An isoleucine on a β-strand of CheW, the chemotaxis protein from Sphingomonas, gives this site its character: it lies among valines, with arginines and acidic residues close by. The binder is a 94-residue miniprotein that meets this surface with strands and loops. All structures here are modelled, and changes in binding are judged by a computed score, not by experiment.

Target sequence: MSGASDIQVVVFGLGDEEFALPVTTVREILDHRNAYRVPHAPDWFLGLTDVRGDSVPMVDLRVRLGMPPVEPTLTTRVLVVDVAGGEGKPLALGMVVDRVLDVATFPAESVEGAPDLGGRWRSEQIEAILRRGAGFVALLDPARLFGADGAEAALADLGMAA

Starting binder: QRYRVRLSIGNPIEDEDGNEWIPFFLRFWPEDDEDEDEIYDVFENVRADREDDEEFDEEDADYEFEEDGYRYYLYFYYDEDYGRISVRLIRRRR

This is the structural model for those sequences.
């Protein structure tokens, strides 16, 4: 039985580059909003924001990927994504991105393993490369973004990574 | 207020209970806003199999399209609980 299947994603932009997350991990899109900073947090951790009564941690995705930060614009969005927390407890995370582009479906044959990108970004956060027209879209995995460096510790201090 | 609309619609996804959901991205902005200063984006995985919802009149749909032997009707509304525009999707066999 074939296990290969198309992948459906939300496509978004950081600078001139395009990235994607699986649609099943994206809960919603919010307009840009400021966060309440948390002392001693990593520079990519923007703080907490309220989403319908829940405190949701906010991440500057550019900084998490090693890109320079930018000022928000009229197209800046927050992607609210679901990440598996410790012991299977769900966690919602707000990822600040420059813009959201669309929903797209990529056939399995257009999915390539994460290549060496010449050191521009940290390639370990990229799960795969998706071909789109003349360019590429980098597929991210939220779990890889929030692995063992400072992210899990900061979230655990807030009681959110359990 | 009249709006311009751009849609990106995915293929159905089945959950553990057999319910089907369609990934849906909607961008809209006021028709008279040529500079696009007020752009709104909505993403939602929308329940696809709500054929028994008799609350909506097909003639009042904001947008319709056909795919795979079905006709889809979209209704945009302000969701006060979420404080944003949301969408209702109704599917009928054509």
């Amino acid at each position: 039985m074939s296990g290969a299947s198309d992948i459906q994603v939300v496509v978004f932009g950081l600078g001139d580059e395009e990235f994607a997350l699986p649609v099943t991990t994206v809960r919603e899109i919010l307009d840009h909003r400021n966060a309440y900073r948390v002392p001693h947090a990593p520079d990519w951790f923007l703080g907490l924001t309220d989403v319908r009564g829940d405190s949701v941690p906010m991440v500057d995705l550019r900084v998490r990927l090693g890109m320079p930060p930018v000022e928000p614009t009229l197209t800046t969005r927050v992607l609210v994504v679901d990440v598996a927390g410790g012991e299977g407890k769900p966690l919602a995370l707000g990822m600040v991105v420059d813009r959201v582009l669309d929903v797209a479906t990529f056939p399995a044959e257009s999915v390539e393993g994460a290549p060496d990108l010449g050191g521009r970004w940290r390639s370990e956060q990229i799960e795969a490369i998706l071909r789109r027209g003349a360019g590429f879209v980098a597929l991210l995995d939220p779990a890889r973004l929030f692995g063992a460096d400072g992210a899990e510790a900061a979230l655990a201090d807030l009681g959110m990574a359990a | 207020q009249r709006y311009r609309v751009r849609l990106s619609i995915g293929n159905p996804i089945e959950d553990e209970d057999g319910n089907e959901w369609i990934p849906f991205f909607l961008r809209f902005w006021p028709e008279d806003d040529e500079d696009e200063d007020e752009i709104y984006d909505v993403f939602e995985n929308v329940r696809a199999d709500r054929e028994d919802d008799e609350e909506f009149d097909e003639e009042d749909a904001d947008y319709e399209f056909e795919e795979d032997g079905y006709r889809y009707y979209l209704y945009f509304y302000y969701d006060e609980d979420y404080g944003r525009i949301s969408v209702r999707l109704i599917r009928r066999r054509r």

At the outset, binder F25, D41 and F43 all touch that isoleucine, target I29. Binder R6, N11, R27, I39 and N45 make hydrogen bonds elsewhere across the site. Each mutant is made from the current lead and compared with it.

## Mutant 1: F43Y

F43Y, on binder strand 4, lowers predicted affinity. The phenylalanine rests against target V10, V23, V26, I29 and V103. Tyrosine keeps most of these neighbours but trades V23 for target R27 and E28, which suggests that the ring shifts to accommodate a hydroxyl poorly suited to a nonpolar patch. A new salt bridge from binder R84 to target E28 does not make up the difference.

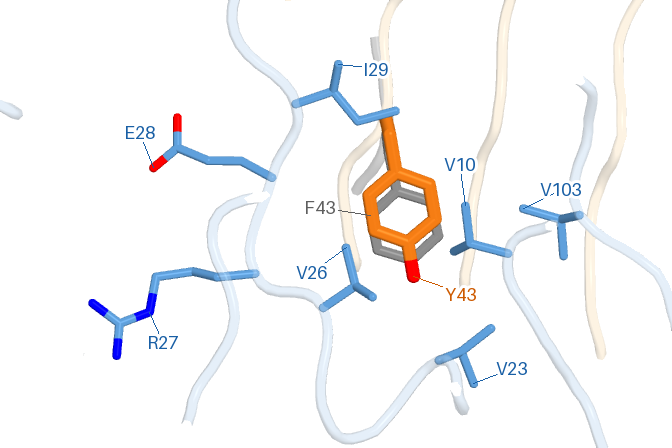
Binder F43Y beside target V10, V23, V26, R27, E28, I29 and V103, with the old side chain gray, the new one orange and target residues blue. The close-ups each come from a single predicted structure, whose polar contacts are dashed; the text follows the consensus of the predictions, so the two can differ.

## Mutant 2: F25V

F25V, on strand 3, brings a large predicted loss. The original ring spans target I29 and the strand from V100 to V103, and with valine the binder can no longer be placed reliably. A short, branched side chain probably cannot reach across this surface, however hydrophobic it is.

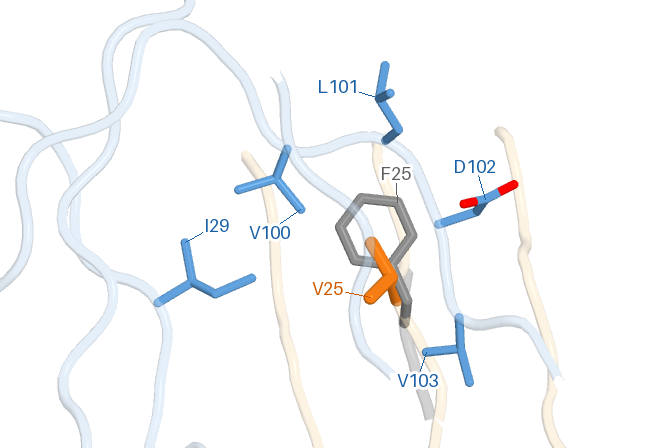
Binder F25V with target I29 and V100 to V103.

## Mutant 3: D81E

The loop mutation D81E leaves the score essentially level and is not kept. Aspartate only grazes target R52, and the longer glutamate finds no lasting partner. Binder R84 pairs with target E28 but also approaches the like charge of R52. Exchanging acids at so marginal a contact seems to matter little.

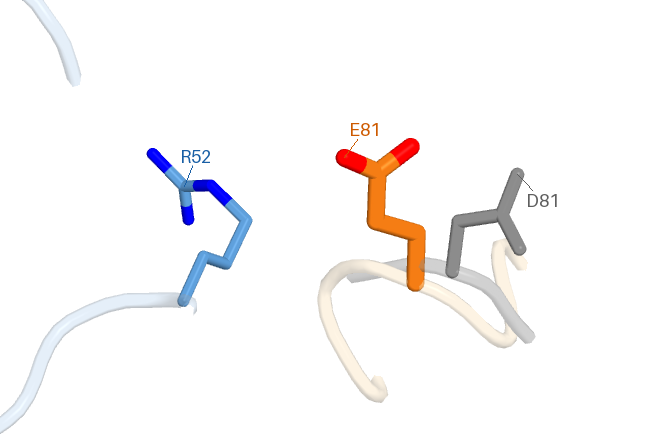
Binder D81E with target R52.

## Mutant 4: F43A

F43A is far inferior by the score. A methyl group replaces the ring that covered target I29 and the surrounding valines, and no dependable binding arrangement emerges. The likely cause is the loss of buried nonpolar surface.

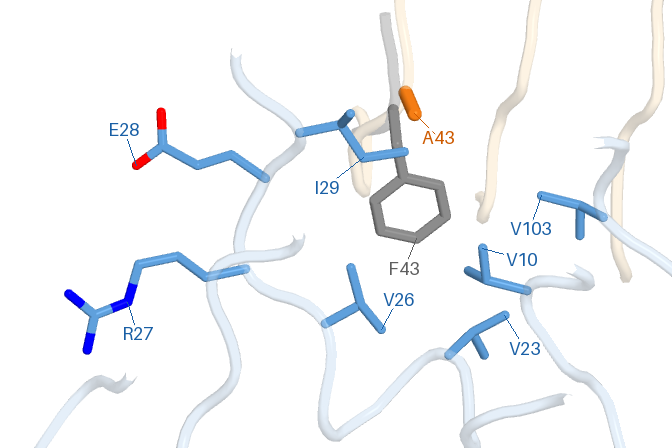
Binder F43A with target residues including V10, V23, V26, I29 and V103.

## Mutant 5: S8L and N11M

With S8L on strand 1 and N11M in the following loop, predicted affinity is much lower. Serine lies against target V103, whereas leucine meets the acidic D102, a poor partner for a hydrocarbon. Methionine preserves the backbone hydrogen bond to target Q8 and adds packing there. Elsewhere, binder F25 loses target L101, although binder N45 and R84 gain polar contacts. The larger side chains may disturb the fit, but their effects cannot be separated.

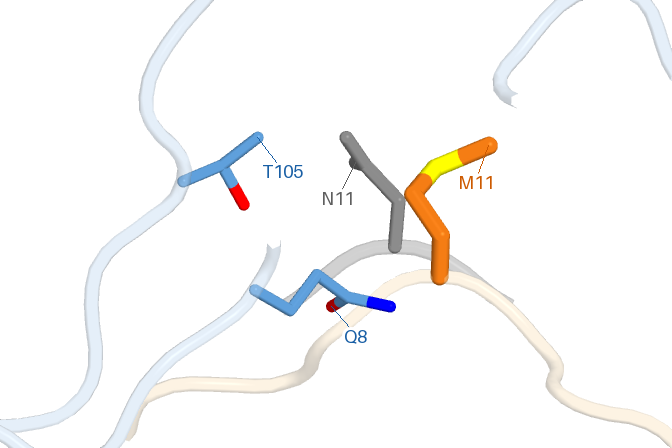
Binder N11M with target Q8 and T105.

## Mutant 6: S8F and I39M

Together, S8F and I39M make no appreciable difference to predicted affinity, and the starting design remains the current lead. Binder F8 keeps target V103 and reaches A104, while binder F25 gives up target L101 and D102. In the loop, M39 retains the hydrogen bond to target R77, as expected for a bond made by the backbone. Gains and losses may cancel, and bulk at position 8 is evidently tolerable in some settings.

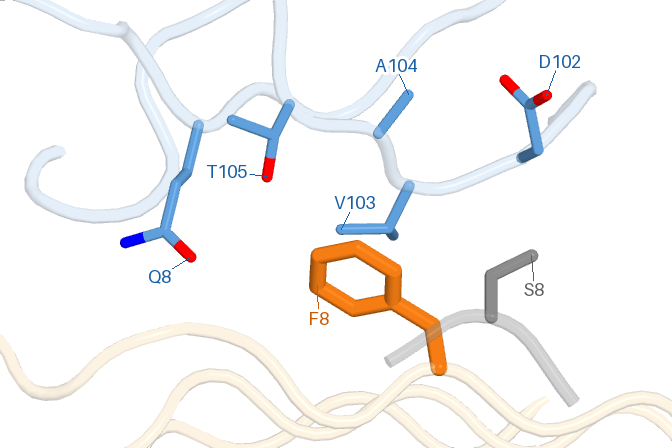
Binder S8F with target Q8 and D102 to T105.

## Mutant 7: F24L

F24L yields a predicted gain, and the mutant becomes the current lead. Both side chains at this strand 3 position only brush target V103, so direct contacts do not explain the result. Because neighbours in a strand point in opposite directions, leucine may act on the binder's own packing behind F25. Binder R84 gains its salt bridge to target E28, but that also appears in mutants that bring no benefit.

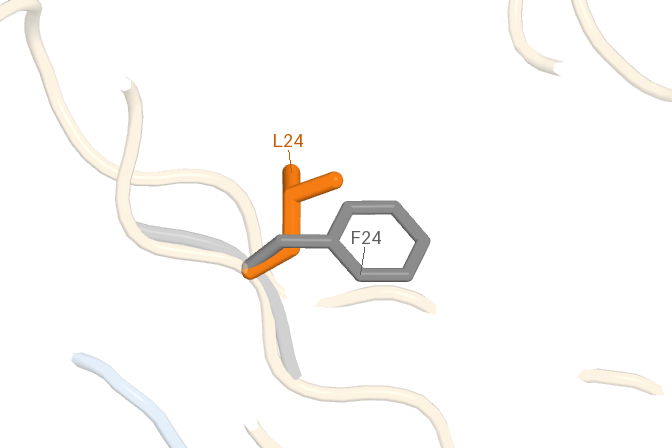
Binder F24L, with no target residue near enough to draw.

## Mutant 8: S8L and F25Y

Combining S8L with F25Y causes a steep predicted loss. In the current lead, S8 touches target D102 and V103, and F25 covers I29 and V100 to V103. The mutant has no trustworthy docked structure. Burying a tyrosine hydroxyl could be costly, but S8L also figures in an earlier large loss, so neither mutation can be singled out.

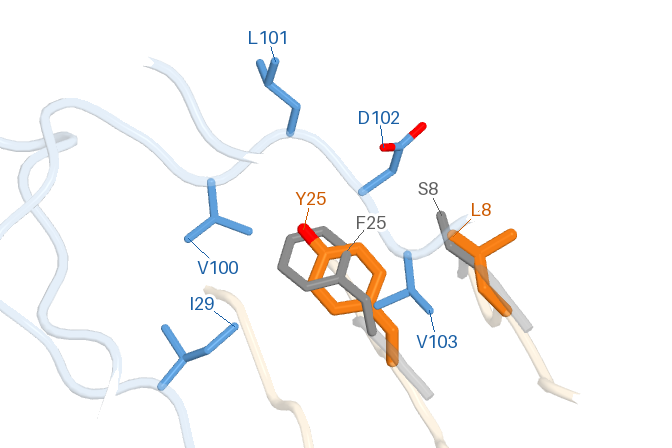
Binder F25Y and S8L with target I29 and V100 to V103.

## Mutant 9: F43N

Predicted affinity is far lower with F43N. A small polar amide replaces the ring lying on target I29 and the valines, and the binder's placement becomes uncertain. Asparagine probably combines the drawbacks of alanine and tyrosine here: it fills too little space, and these target side chains cannot satisfy its hydrogen-bonding groups.

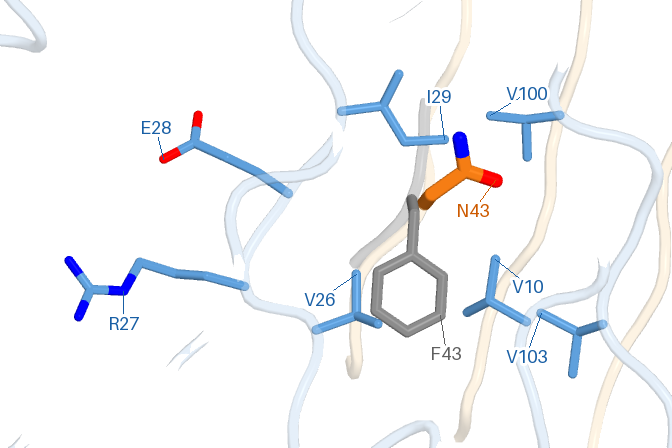
Binder F43N, laid onto the earlier design's pose, with target residues including V10, V26, I29 and V103.

## Mutant 10: N11K and E54D

The mutant carrying N11K and E54D is superior by the score, and both loop mutations are carried forward. Lysine keeps the backbone hydrogen bond to target Q8, while neither acid at binder position 54 has a persistent target contact. Binder R84 moves clear of target R52, and binder I39 loses its hydrogen bond to target R77. Reduced repulsion may help, as may a positive charge near target D6, though no such salt bridge is seen in this mutant. Neither mutation can be credited alone.

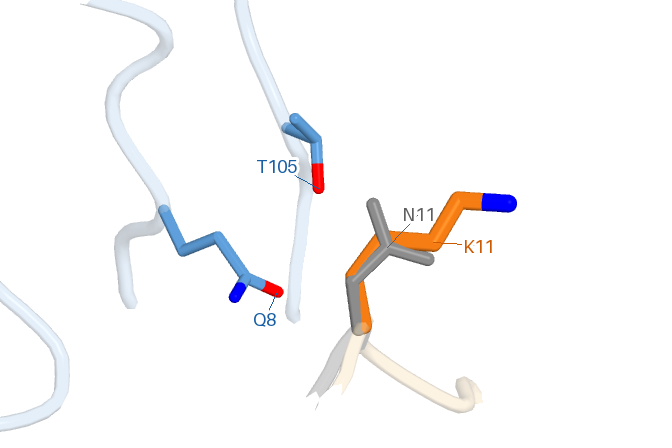
Binder N11K with target Q8 and T105.

## Mutant 11: S8F and D41E

A large predicted loss follows from S8F with D41E. On strand 4, D41 both touches target I29 and pairs with target R77; glutamate keeps only the salt bridge. At binder position 8, phenylalanine retains target D102 but loses V103, and binder F25 slips off target L101. New polar contacts, including a salt bridge from binder K11 to target D6, do not compensate. The earlier neutral result with S8F casts suspicion on the longer acid, but the background and accompanying mutation differ.

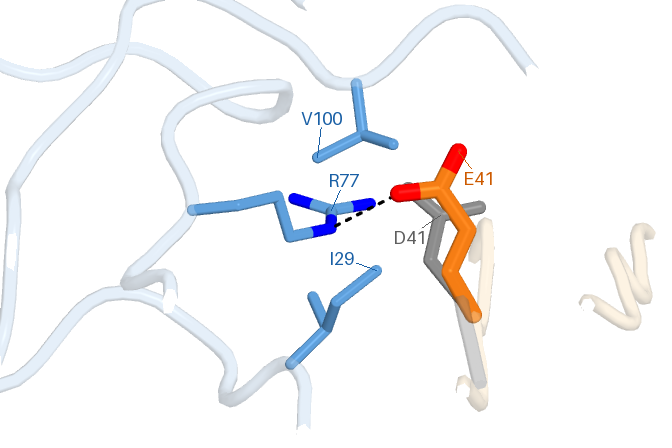
Binder D41E with target I29, R77 and V100.

## Mutant 12: S8L and L24Y

S8L paired with L24Y is inferior by the score. Leucine at position 8 again meets target D102 without V103, and tyrosine loses the faint contact that L24 has with V103. Binder D37 also leaves target L74, while binder I39 regains its bond to R77. A poor fit at position 8, the return of an aromatic ring at 24, or both could be responsible.

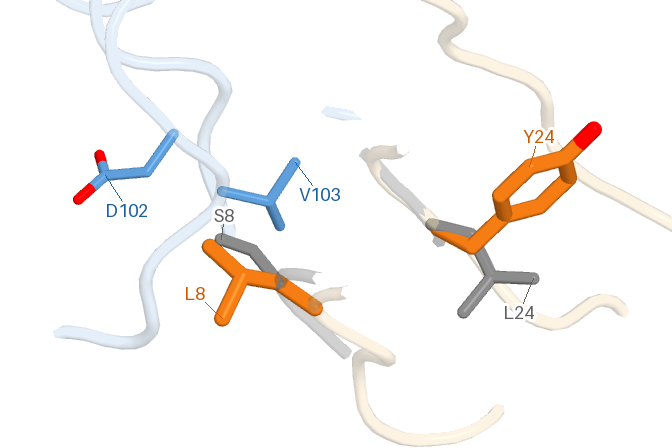
Binder S8L and L24Y with target D102 and V103.

## Mutant 13: E44H

E44H, on strand 4, results in lower predicted affinity. Neither glutamate nor histidine engages the target consistently. As in the preceding mutant, binder D37 loses target L74 and binder I39 recovers target R77, hinting at a shift of that loop, but the contacts give no clear cause.

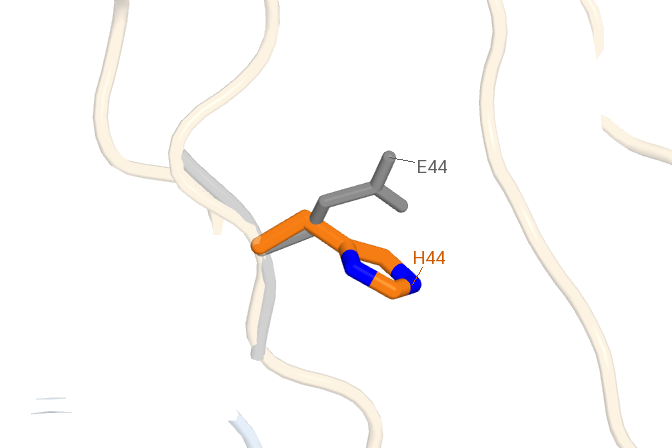
Binder E44H, with no target residue within drawing range.

## Mutant 14: L89R

Predicted affinity is higher with L89R, which joins the current lead. This strand 7 position has no stable target contact before or after. Elsewhere, binder D79 and D81 form salt bridges with target R52, and binder S8 exchanges its packing against target V103 for a hydrogen bond to that residue's backbone. The benefit therefore appears indirect, perhaps through a small change in how the binder sits.

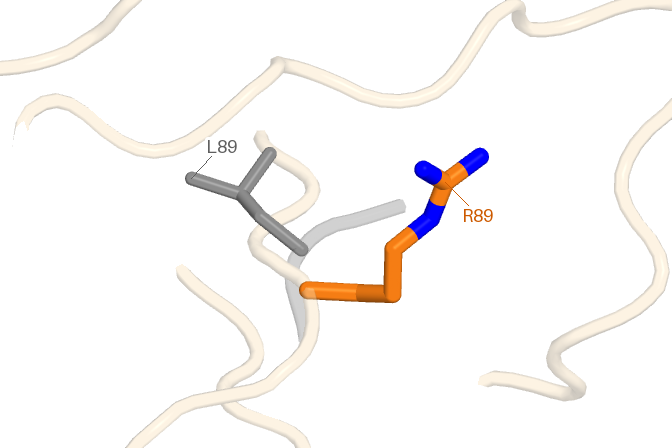
Binder L89R, too far from the target for any of its residues to be drawn.

## Mutant 15: F43M

F43M produces a predicted loss. Methionine reaches the same target residues as phenylalanine, namely V10, V23, V26, I29 and V103. Meanwhile, binder D41 loses target I29 and binder Y82 gains a hydrogen bond to target R52. Sharing neighbours need not mean fitting equally well, and a flexible thioether probably fills this patch less completely than a flat, rigid ring.

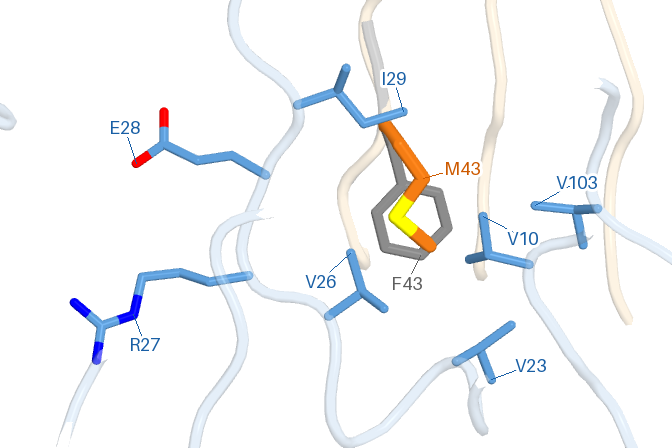
Binder F43M with target residues including V10, V23, V26, I29 and V103.

## Mutant 16: P23V

P23V, on binder strand 3, is markedly inferior by the score. Proline touches target V23, and the new valine reaches target V103 as well. However, target V23 loses both its packing with binder F43 and its backbone hydrogen bond from binder N45, and binder D41 parts from target I29. The branched side chain seems to win its extra contact by displacing its neighbours.

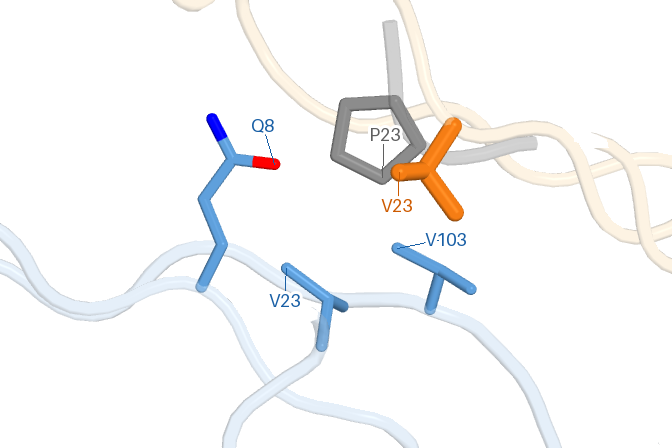
Binder P23V with target Q8, V23 and V103.

## What the site favors

The best design is mutant 14, which carries N11K, F24L, E54D and L89R. Its predicted affinity is far higher than that of the starting binder, and its interface is modelled with confidence.

Final binder: QRYRVRLSIGKPIEDEDGNEWIPLFLRFWPEDDEDEDEIYDVFENVRADREDDDEFDEEDADYEFEEDGYRYYLYFYYDEDYGRISVRRIRRRR

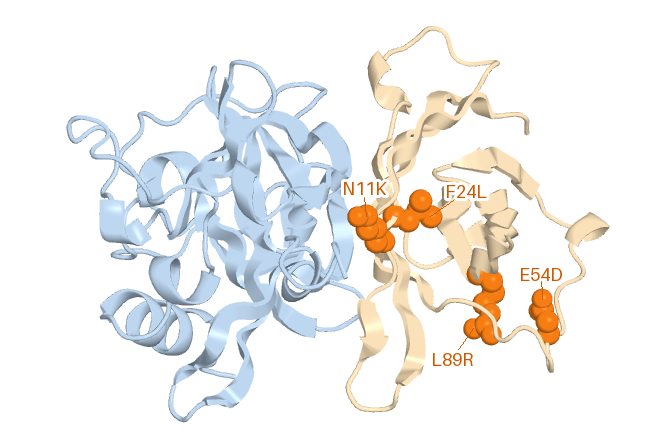
The final complex, with the target pale blue, the binder pale orange and side chains that differ from the start shown as orange spheres.

The predictions favor a core of phenylalanines on neighbouring binder strands, with F25 along target V100 to V103 and F43 over target V10, V23 and V26. Both touch I29 and V103. Every replacement tried at 43, whether smaller, more polar or more flexible, lowers predicted affinity, as does valine at 25. Tyrosine at 25 also fares badly, though it is tested only alongside S8L. Beside the rings, proline is preferred to valine at binder position 23.

Around this core, the favored design is largely polar. Binder S8, R27 and N45 hydrogen-bond to the target backbone. Complementary charges pair binder K11 with target D6, binder D41 with target R77, binder D79 and D81 with target R52, and binder R84 with target D31. Most of these contacts are not tested individually. Leucine at 8 and glutamate at 41 deserve caution, since they appear only in double mutants with predicted losses.

An added contact is not enough to raise predicted affinity, particularly when packing around the rings is disturbed. The predictions instead favor keeping the core intact and varying the rim and positions away from the interface, where all the retained mutations lie.